How does a small protein grip a surface where aromatic rings lie among charged side chains? This site on a bacterial YdhG-like domain-containing protein mixes both across its strands and loops, so a partner must cover greasy patches without stranding charges away from water.

Target: MDQKVKNLLDDWQKSNPALYEIANSVRTKIGQLADMASEEVKYGGILFAAPEPFCGIFVYKQHVTVEFAHGAEMADPHGLLEGKGKGRRHLKLHTLEDVENKHLTDYLRLAQQAAE

Starting 83-residue minibinder: MLPFFKGLSKEEAKFVKEALKEIFPGKIKPKNVDEVKISPKFQEKFKKFKEEHLGDADDEEEVKHKIYYFIRENREELLKEIQ

Backbone model:
């Protein structure tokens, strides 16, 4: 694991353990989906590429945001994607249950396919 | 050298100025922050970052966060330019 990634995860865990649990659950699902994905700390979050950038995790004061680099090109089968513009879309996760309730695994798979 | 804040939204300029003052406290102070200039190469890097990662987001917290870390991440390059 990249030391910058480890340091950021440690910072999140110390500052907001509940949101850290959400972020870590998302990171685990990304690793299960794309085991060869690279992790890079940028702009205070973790960006994932396999090999092209496809998503990122950011922890804010009251939620975790999962960003999809090619979100405007993704299908949105559940109507849950947020954002506007020509590139990114995102999901906001306020609770650990949101990971399942907002169908995160579906959107991660679509995000990886859109980055191909 | 180009004016850093030309073409930035009011919100973007505010957060860039706040980040510059925090990250370069010995060089950038309230009295001179509005006059900061950058190379055309760095201006293009900022434009690309803005286009790819800031978009038309309404979330002030996200914009502030990403701008702060962008400036921090580019501290060494900026230090050479603002000397």

All structures and binding outcomes here are computed, not measured. Edits always refer to the binder, and the residues it touches belong to the target.

Problem: Binder His53 touches target Tyr43 and Arg88, Leu54 grazes Arg88, and Lys66 meets Tyr43, Phe58 and Glu67. What does His53Phe + Leu54Glu + Lys66Arg + Ile82Leu do?

Solution: Predicted affinity decreases. Arg66 keeps the salt bridge to Glu67, but neither it nor Phe53 rests against Tyr43, which may explain the loss.

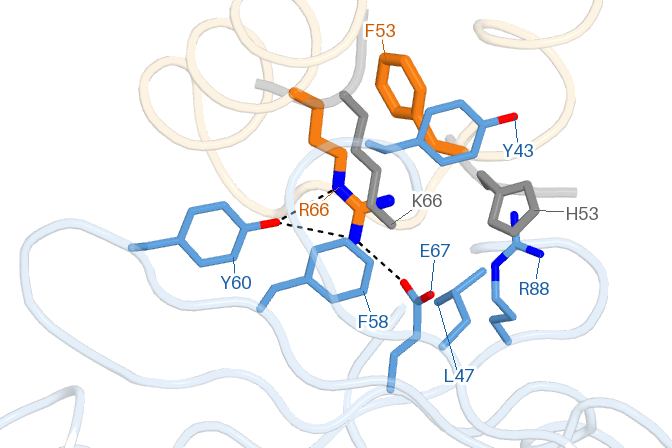
Lys66Arg and His53Phe near target Tyr43, Glu67 and Arg88, with old side chains gray, new ones orange and target residues blue. Throughout, dashed lines are the polar contacts of just the one model drawn; the description keeps to bonds found in a majority of the models.

Problem: Binder Tyr69 lies against target Tyr43 and Gly44. How does Tyr69Asn fare?

Solution: The edit is predicted to be neutral and is not kept. Asparagine reaches both partners, suggesting the ring is dispensable.

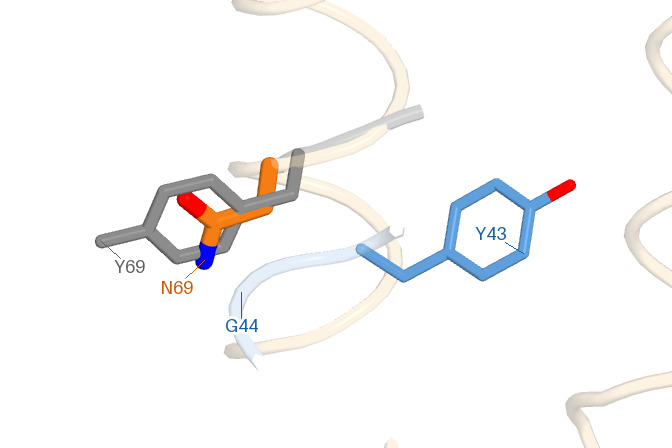
Tyr69Asn beside target Tyr43 and Gly44.

Problem: Binder Glu61 touches target Tyr60 and hydrogen-bonds to the Lys61 backbone. What about Glu61Phe?

Solution: It is expected to reduce affinity. The ring touches both residues but cannot make that hydrogen bond, a likely cost.

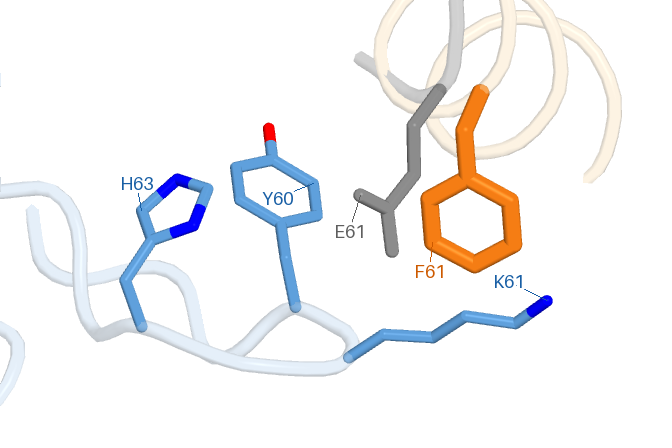
Glu61Phe beside target Tyr60 and Lys61.

Problem: Binder Lys66 lies along target Tyr43 and Phe58 and pairs with Glu67. What follows from Lys66Val?

Solution: The edit is predicted to be harmful. Valine retains only Tyr43, apparently lacking the reach and charge for the others.

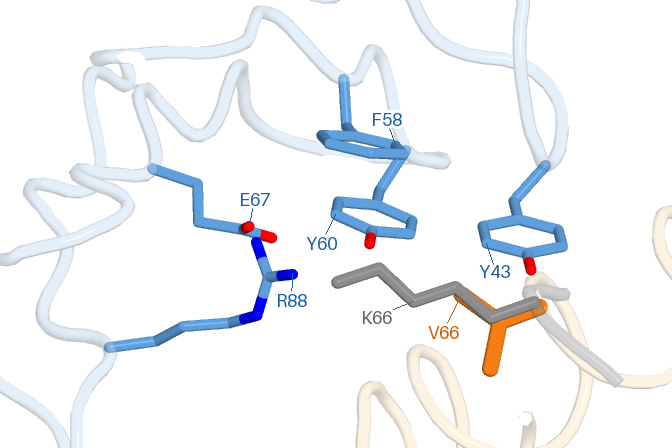
Lys66Val near target Tyr43, Phe58 and Glu67.

Problem: Binder Glu61 and His65 both hydrogen-bond to target backbone, the latter at Tyr43 and Gly44. How does Glu61Gln + His65Leu compare?

Solution: Predicted affinity falls. Gln61 still touches Lys61 and Leu65 touches Tyr60, but this packing probably cannot replace the lost hydrogen bonds.

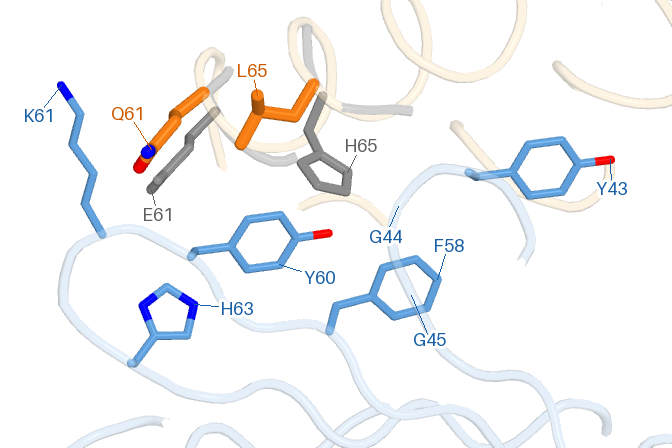
His65Leu and Glu61Gln near target Gly44, Tyr60 and Lys61.

Problem: Binder His53, Phe70 and Glu73 flank target Tyr43, while Asp56 touches Lys84. What comes of His53Phe + Asp56Thr + Phe70Ser + Glu73Ser?

Solution: This variant is predicted to be deleterious. Phe53 gains Leu47 and Thr56 bonds to Glu67, but Ser73 and Lys66 both leave Tyr43, perhaps outweighing those gains.

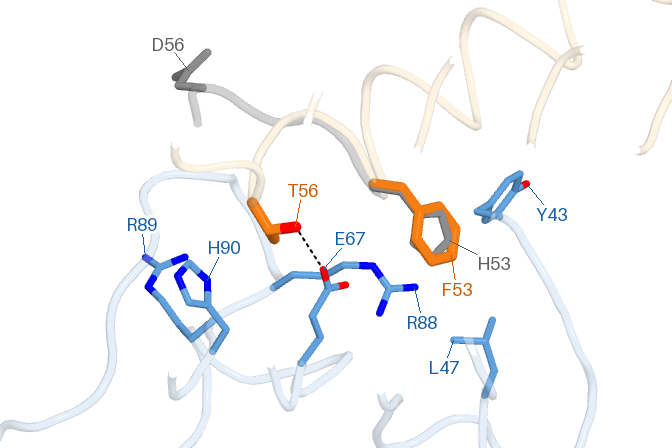
Asp56Thr and His53Phe near target Leu47, Glu67 and Arg88, with the old binder overlaid on the new pose.

Problem: Binder His53 touches target Tyr43 and makes a backbone hydrogen bond to Arg88. What does His53Phe do alone?

Solution: Predicted affinity increases, making this the current lead. Phenylalanine nestles against Tyr43, Leu47 and Arg88, whose carbon-rich surfaces plausibly suit a nonpolar ring.

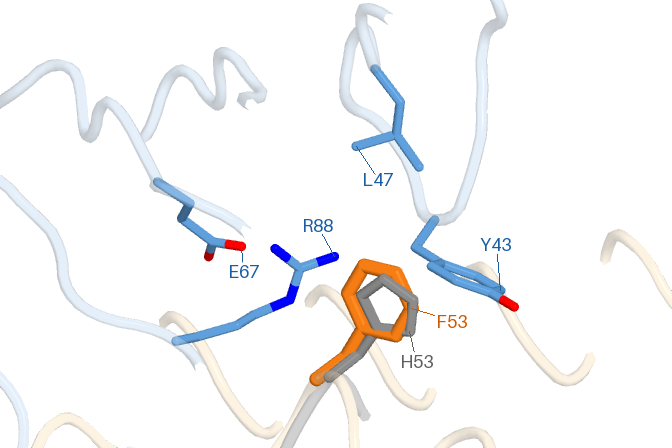
His53Phe among target Tyr43, Leu47 and Arg88.

Problem: Binder Glu61 still bonds to the backbone of target Lys61. What if Glu61Lys reverses its charge?

Solution: The reversal is expected to reduce affinity. The new lysine finds no stable partner, possibly repelled by the target's lysine.

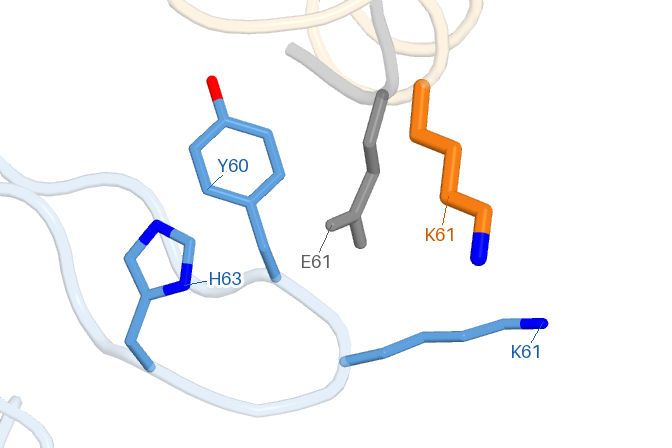
Glu61Lys near target Tyr60 and Lys61.

Problem: Binder Phe53 touches target Tyr43, Leu47 and Arg88, and His65 meets Tyr43, Gly44 and Tyr60. Adding two positions without steady contacts, how does Phe15Glu + Gln43Leu + Phe53Lys + His65Tyr fare?

Solution: Predicted affinity decreases sharply. Tyr65 gains Phe58, but Lys53 loses Leu47 and brings positive charge near Arg88, one plausible cause among four edits.

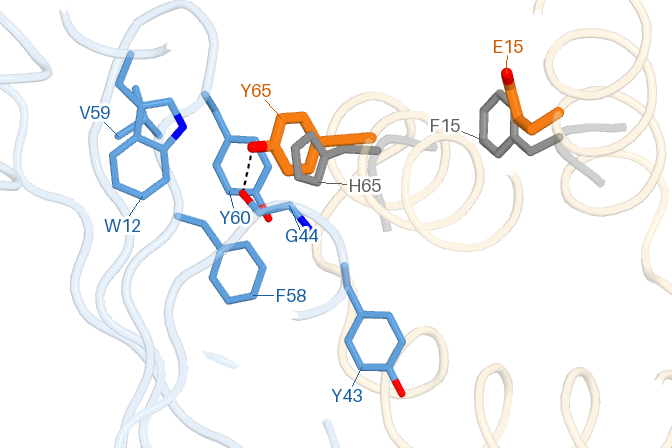
His65Tyr and Phe15Glu, with target Gly44, Phe58 and Tyr60.

Problem: Binder Lys6 has no lasting target contact, while Glu61 meets Tyr60 and Lys61. What about Lys6Ala + Glu61Asp?

Solution: The pair is predicted to be harmless, and the current lead stays. Aspartate forms a salt bridge with target Lys61, perhaps offsetting the lost backbone bond.

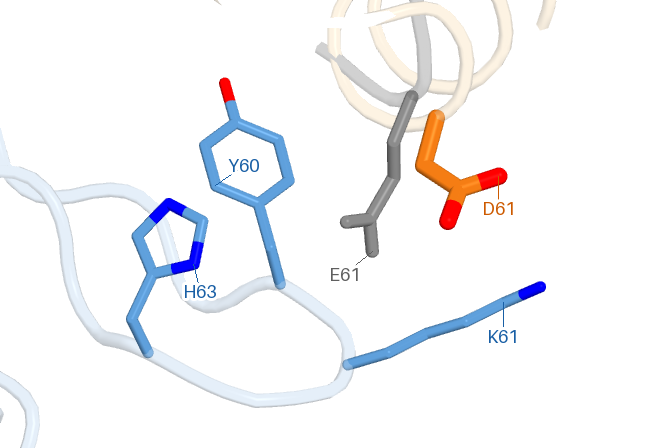
Glu61Asp beside target Tyr60 and Lys61.

Problem: Binder Glu52 has a backbone hydrogen bond to target Arg88, and Glu73 holds Lys42 and Tyr43. What does Glu52Lys + Glu73Ala do?

Solution: It is predicted to be strongly deleterious. Lys52 keeps its bond while Ala73 loses contact. Removing two acids near basic target residues may also hurt.

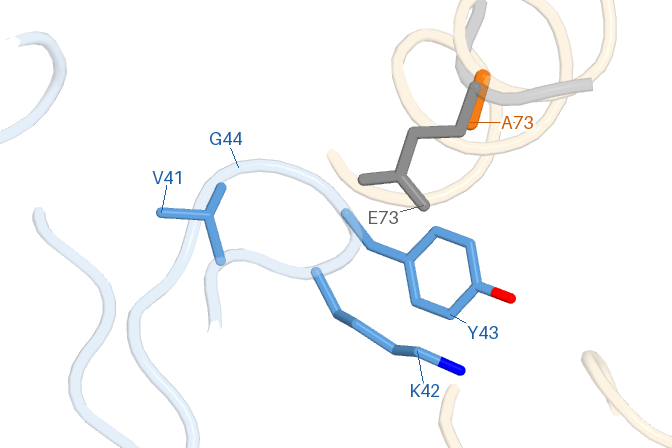
Glu73Ala near target Lys42 and Tyr43.

Problem: Binder Asp59 grazes target Lys92, while Glu61, Glu62 and Glu73 hydrogen-bond to Lys61, His63 and Tyr43, respectively. How does Asp59Glu + Glu61Gln + Glu62Phe + Glu73Gly compare?

Solution: Predicted affinity drops steeply. Glu59 pairs with Lys92 and Phe62 reaches His90, but losing all three hydrogen bonds probably costs more.

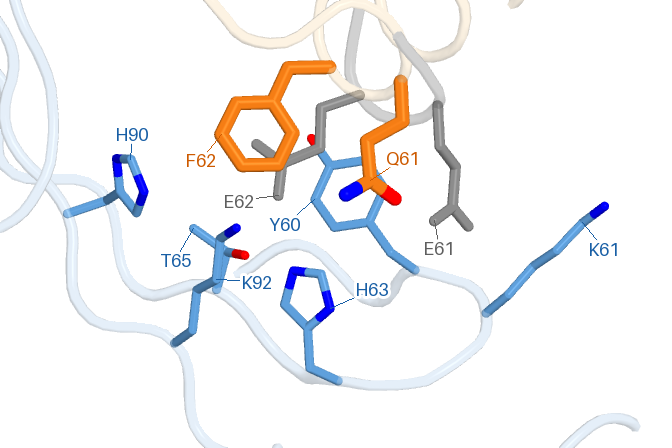
Glu62Phe and Glu61Gln near target Tyr60, His63 and His90.

Problem: Binder Glu52, Glu61 and His65 bond to target Arg88, Lys61 and Tyr43, respectively, and Asp56 brushes Lys84. What follows from Glu52Trp + Asp56Asn + Glu61Asp + His65Gln?

Solution: The set is expected to reduce affinity. Asn56, Asp61 and Gln65 find new polar interactions, but Trp52 only skims Arg88 and Lys66 leaves Phe58. No single cause stands out.

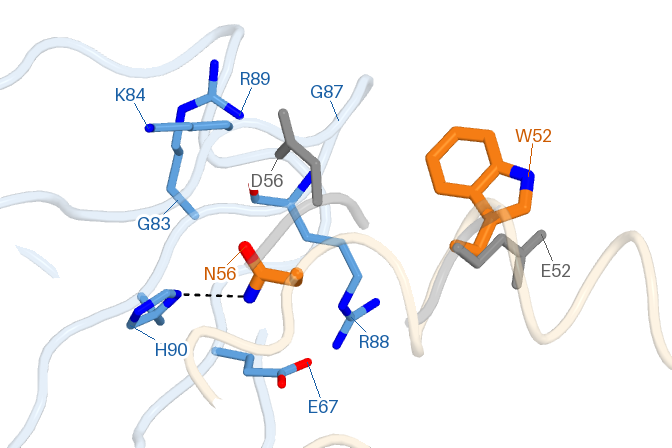
Asp56Asn and Glu52Trp near target Arg88 and His90, with the old binder overlaid on the new pose.

Problem: Binder Phe53 and Tyr69 share target Tyr43, and also touch Leu47 and Gly44, respectively. What about Phe53His + Tyr69Phe?

Solution: This variant is predicted to be harmful. Phe69 preserves its contacts, so the likelier cause is His53 giving up the packing against Leu47 and Arg88.

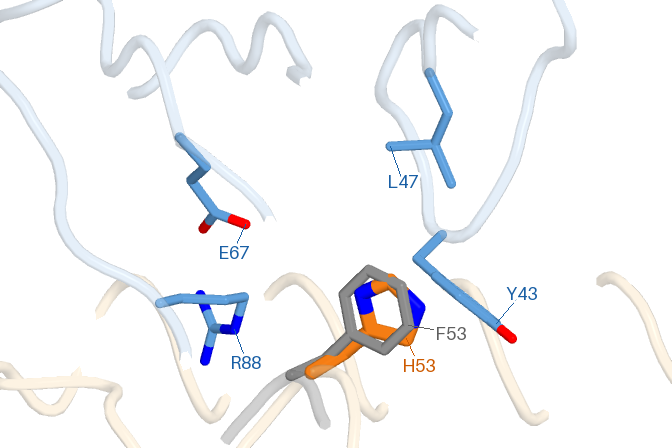
Phe53His among target Tyr43, Leu47 and Arg88.

Problem: Binder Pro30 has no regular target partner, and Tyr69 touches Tyr43 and Gly44. How does Pro30Lys + Tyr69Asn fare?

Solution: The pair is predicted to be beneficial and joins the current lead. Asn69 keeps both contacts and Lys30 makes none, leaving the gain unexplained. Tyr69Asn alone is neutral in the starting design, but that background differs.

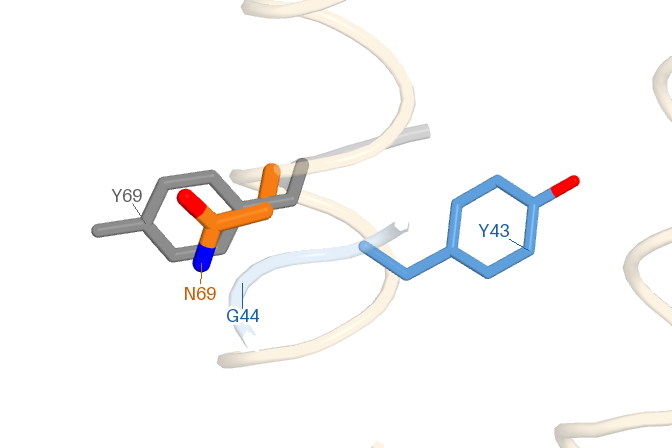
Tyr69Asn against target Tyr43 and Gly44.

Problem: Binder Glu52 now forms a salt bridge with target Arg88, which Phe53 and Asp56 also touch, while Glu62 bonds to His63. What does Glu52Arg + Phe53Ala + Asp56Glu + Glu62Asp do?

Solution: Predicted affinity decreases greatly. The binder cannot be placed reliably, so charge repulsion and the missing ring are only guesses at the cause.

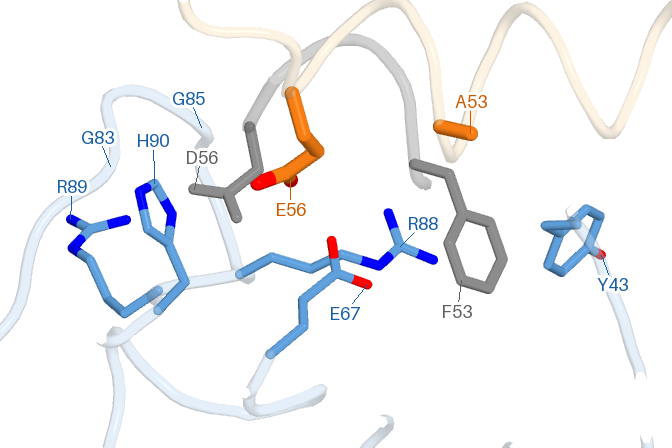
Asp56Glu and Phe53Ala, with target Tyr43, Arg88 and His90.

Problem: Binder Asp56 lies along target Arg88 to His90, near the like-charged Glu67. Val16, Ala57 and Leu79 lack steady target contacts. What comes of Val16Ala + Asp56Phe + Ala57Leu + Leu79Glu?

Solution: The variant is expected to enhance affinity and becomes the current lead. Phe56 covers Glu67, Gly83 and Arg88 to His90, and its backbone bonds to that of Lys84. Trading repulsion for packing is a plausible reason, though this edit is never isolated.

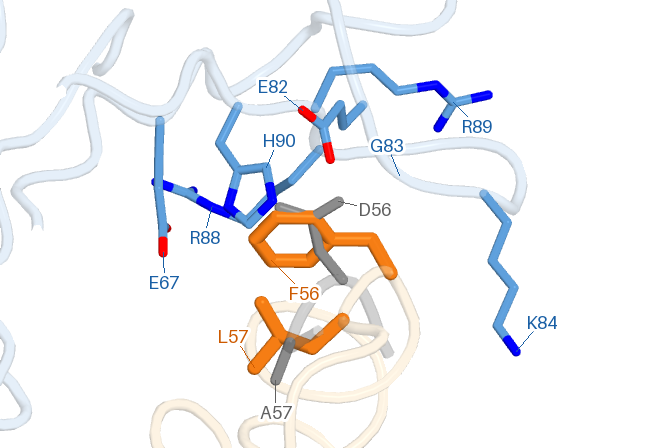
Asp56Phe and Ala57Leu near target Glu67, Lys84 and His90.

Problem: Binder Phe56 occupies that patch, Leu57 brushes target Lys84, Glu62 engages His63 and Lys92, and Glu73 bonds to the Tyr43 and Gly44 backbone. How does Phe56Val + Leu57Ser + Glu62Ala + Glu73Phe compare?

Solution: It is predicted to be very harmful. Ser57 bonds to Lys84, but Val56 hardly reaches the target and both glutamates' polar links vanish, losses that probably add up.

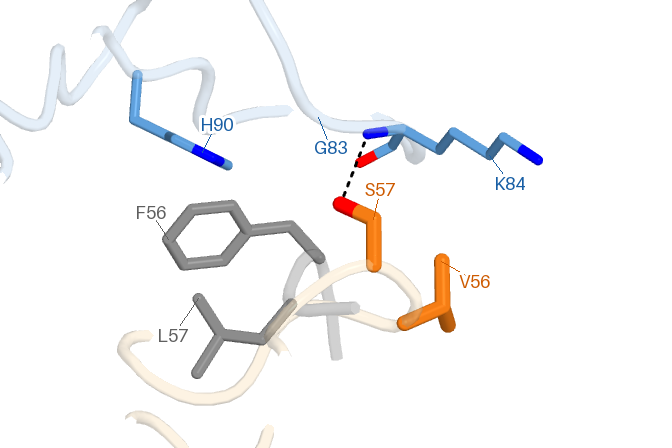
Phe56Val and Leu57Ser near target Gly83, Lys84 and His90, with the old binder overlaid on the new pose.

The best design carries Val16Ala + Pro30Lys + His53Phe + Asp56Phe + Ala57Leu + Tyr69Asn + Leu79Glu. Its interface is modelled with confidence, and its predicted affinity is far above the start's.

Final sequence: MLPFFKGLSKEEAKFAKEALKEIFPGKIKKKNVDEVKISPKFQEKFKKFKEEFLGFLDDEEEVKHKIYNFIRENREELEKEIQ

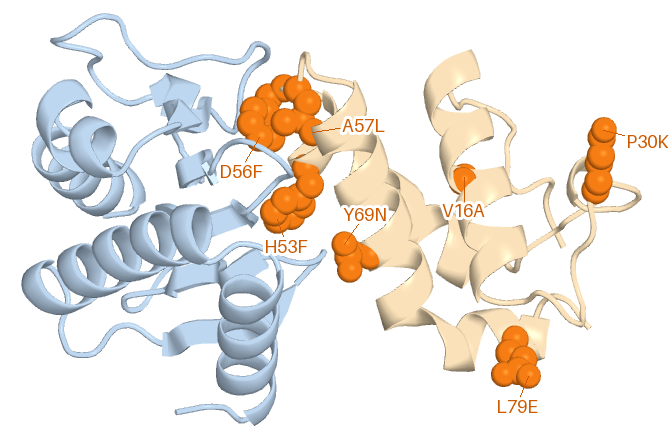
The final complex, with the target pale blue, the binder pale orange and side chains changed from the start as orange spheres.

The predictions favor two nonpolar rings supported by polar contacts. Binder Phe53, against target Tyr43, Leu47 and Arg88, has the clearest evidence, although it also appears in two losing combinations. Binder Phe56, by target Glu67 and His90, is supported only by grouped edits.

Around them, the predictions favor lysine at binder position 66 to reach target Phe58 and Glu67, and an acid at 61 for target Lys61. Grouped edits also suggest keeping binder Glu52 for Arg88, Glu62 for His63 and Lys92, His65 for Gly44 and Tyr60, and Glu73 for the Tyr43 backbone. Binder Phe49 and Phe70 remain against target Tyr43, while position 69 accepts asparagine. The predictions argue against positive charge at binder positions 52, 53 or 61, small side chains in place of the two rings, and greasy replacements for the polar residues at 61, 62, 65, 66 and 73.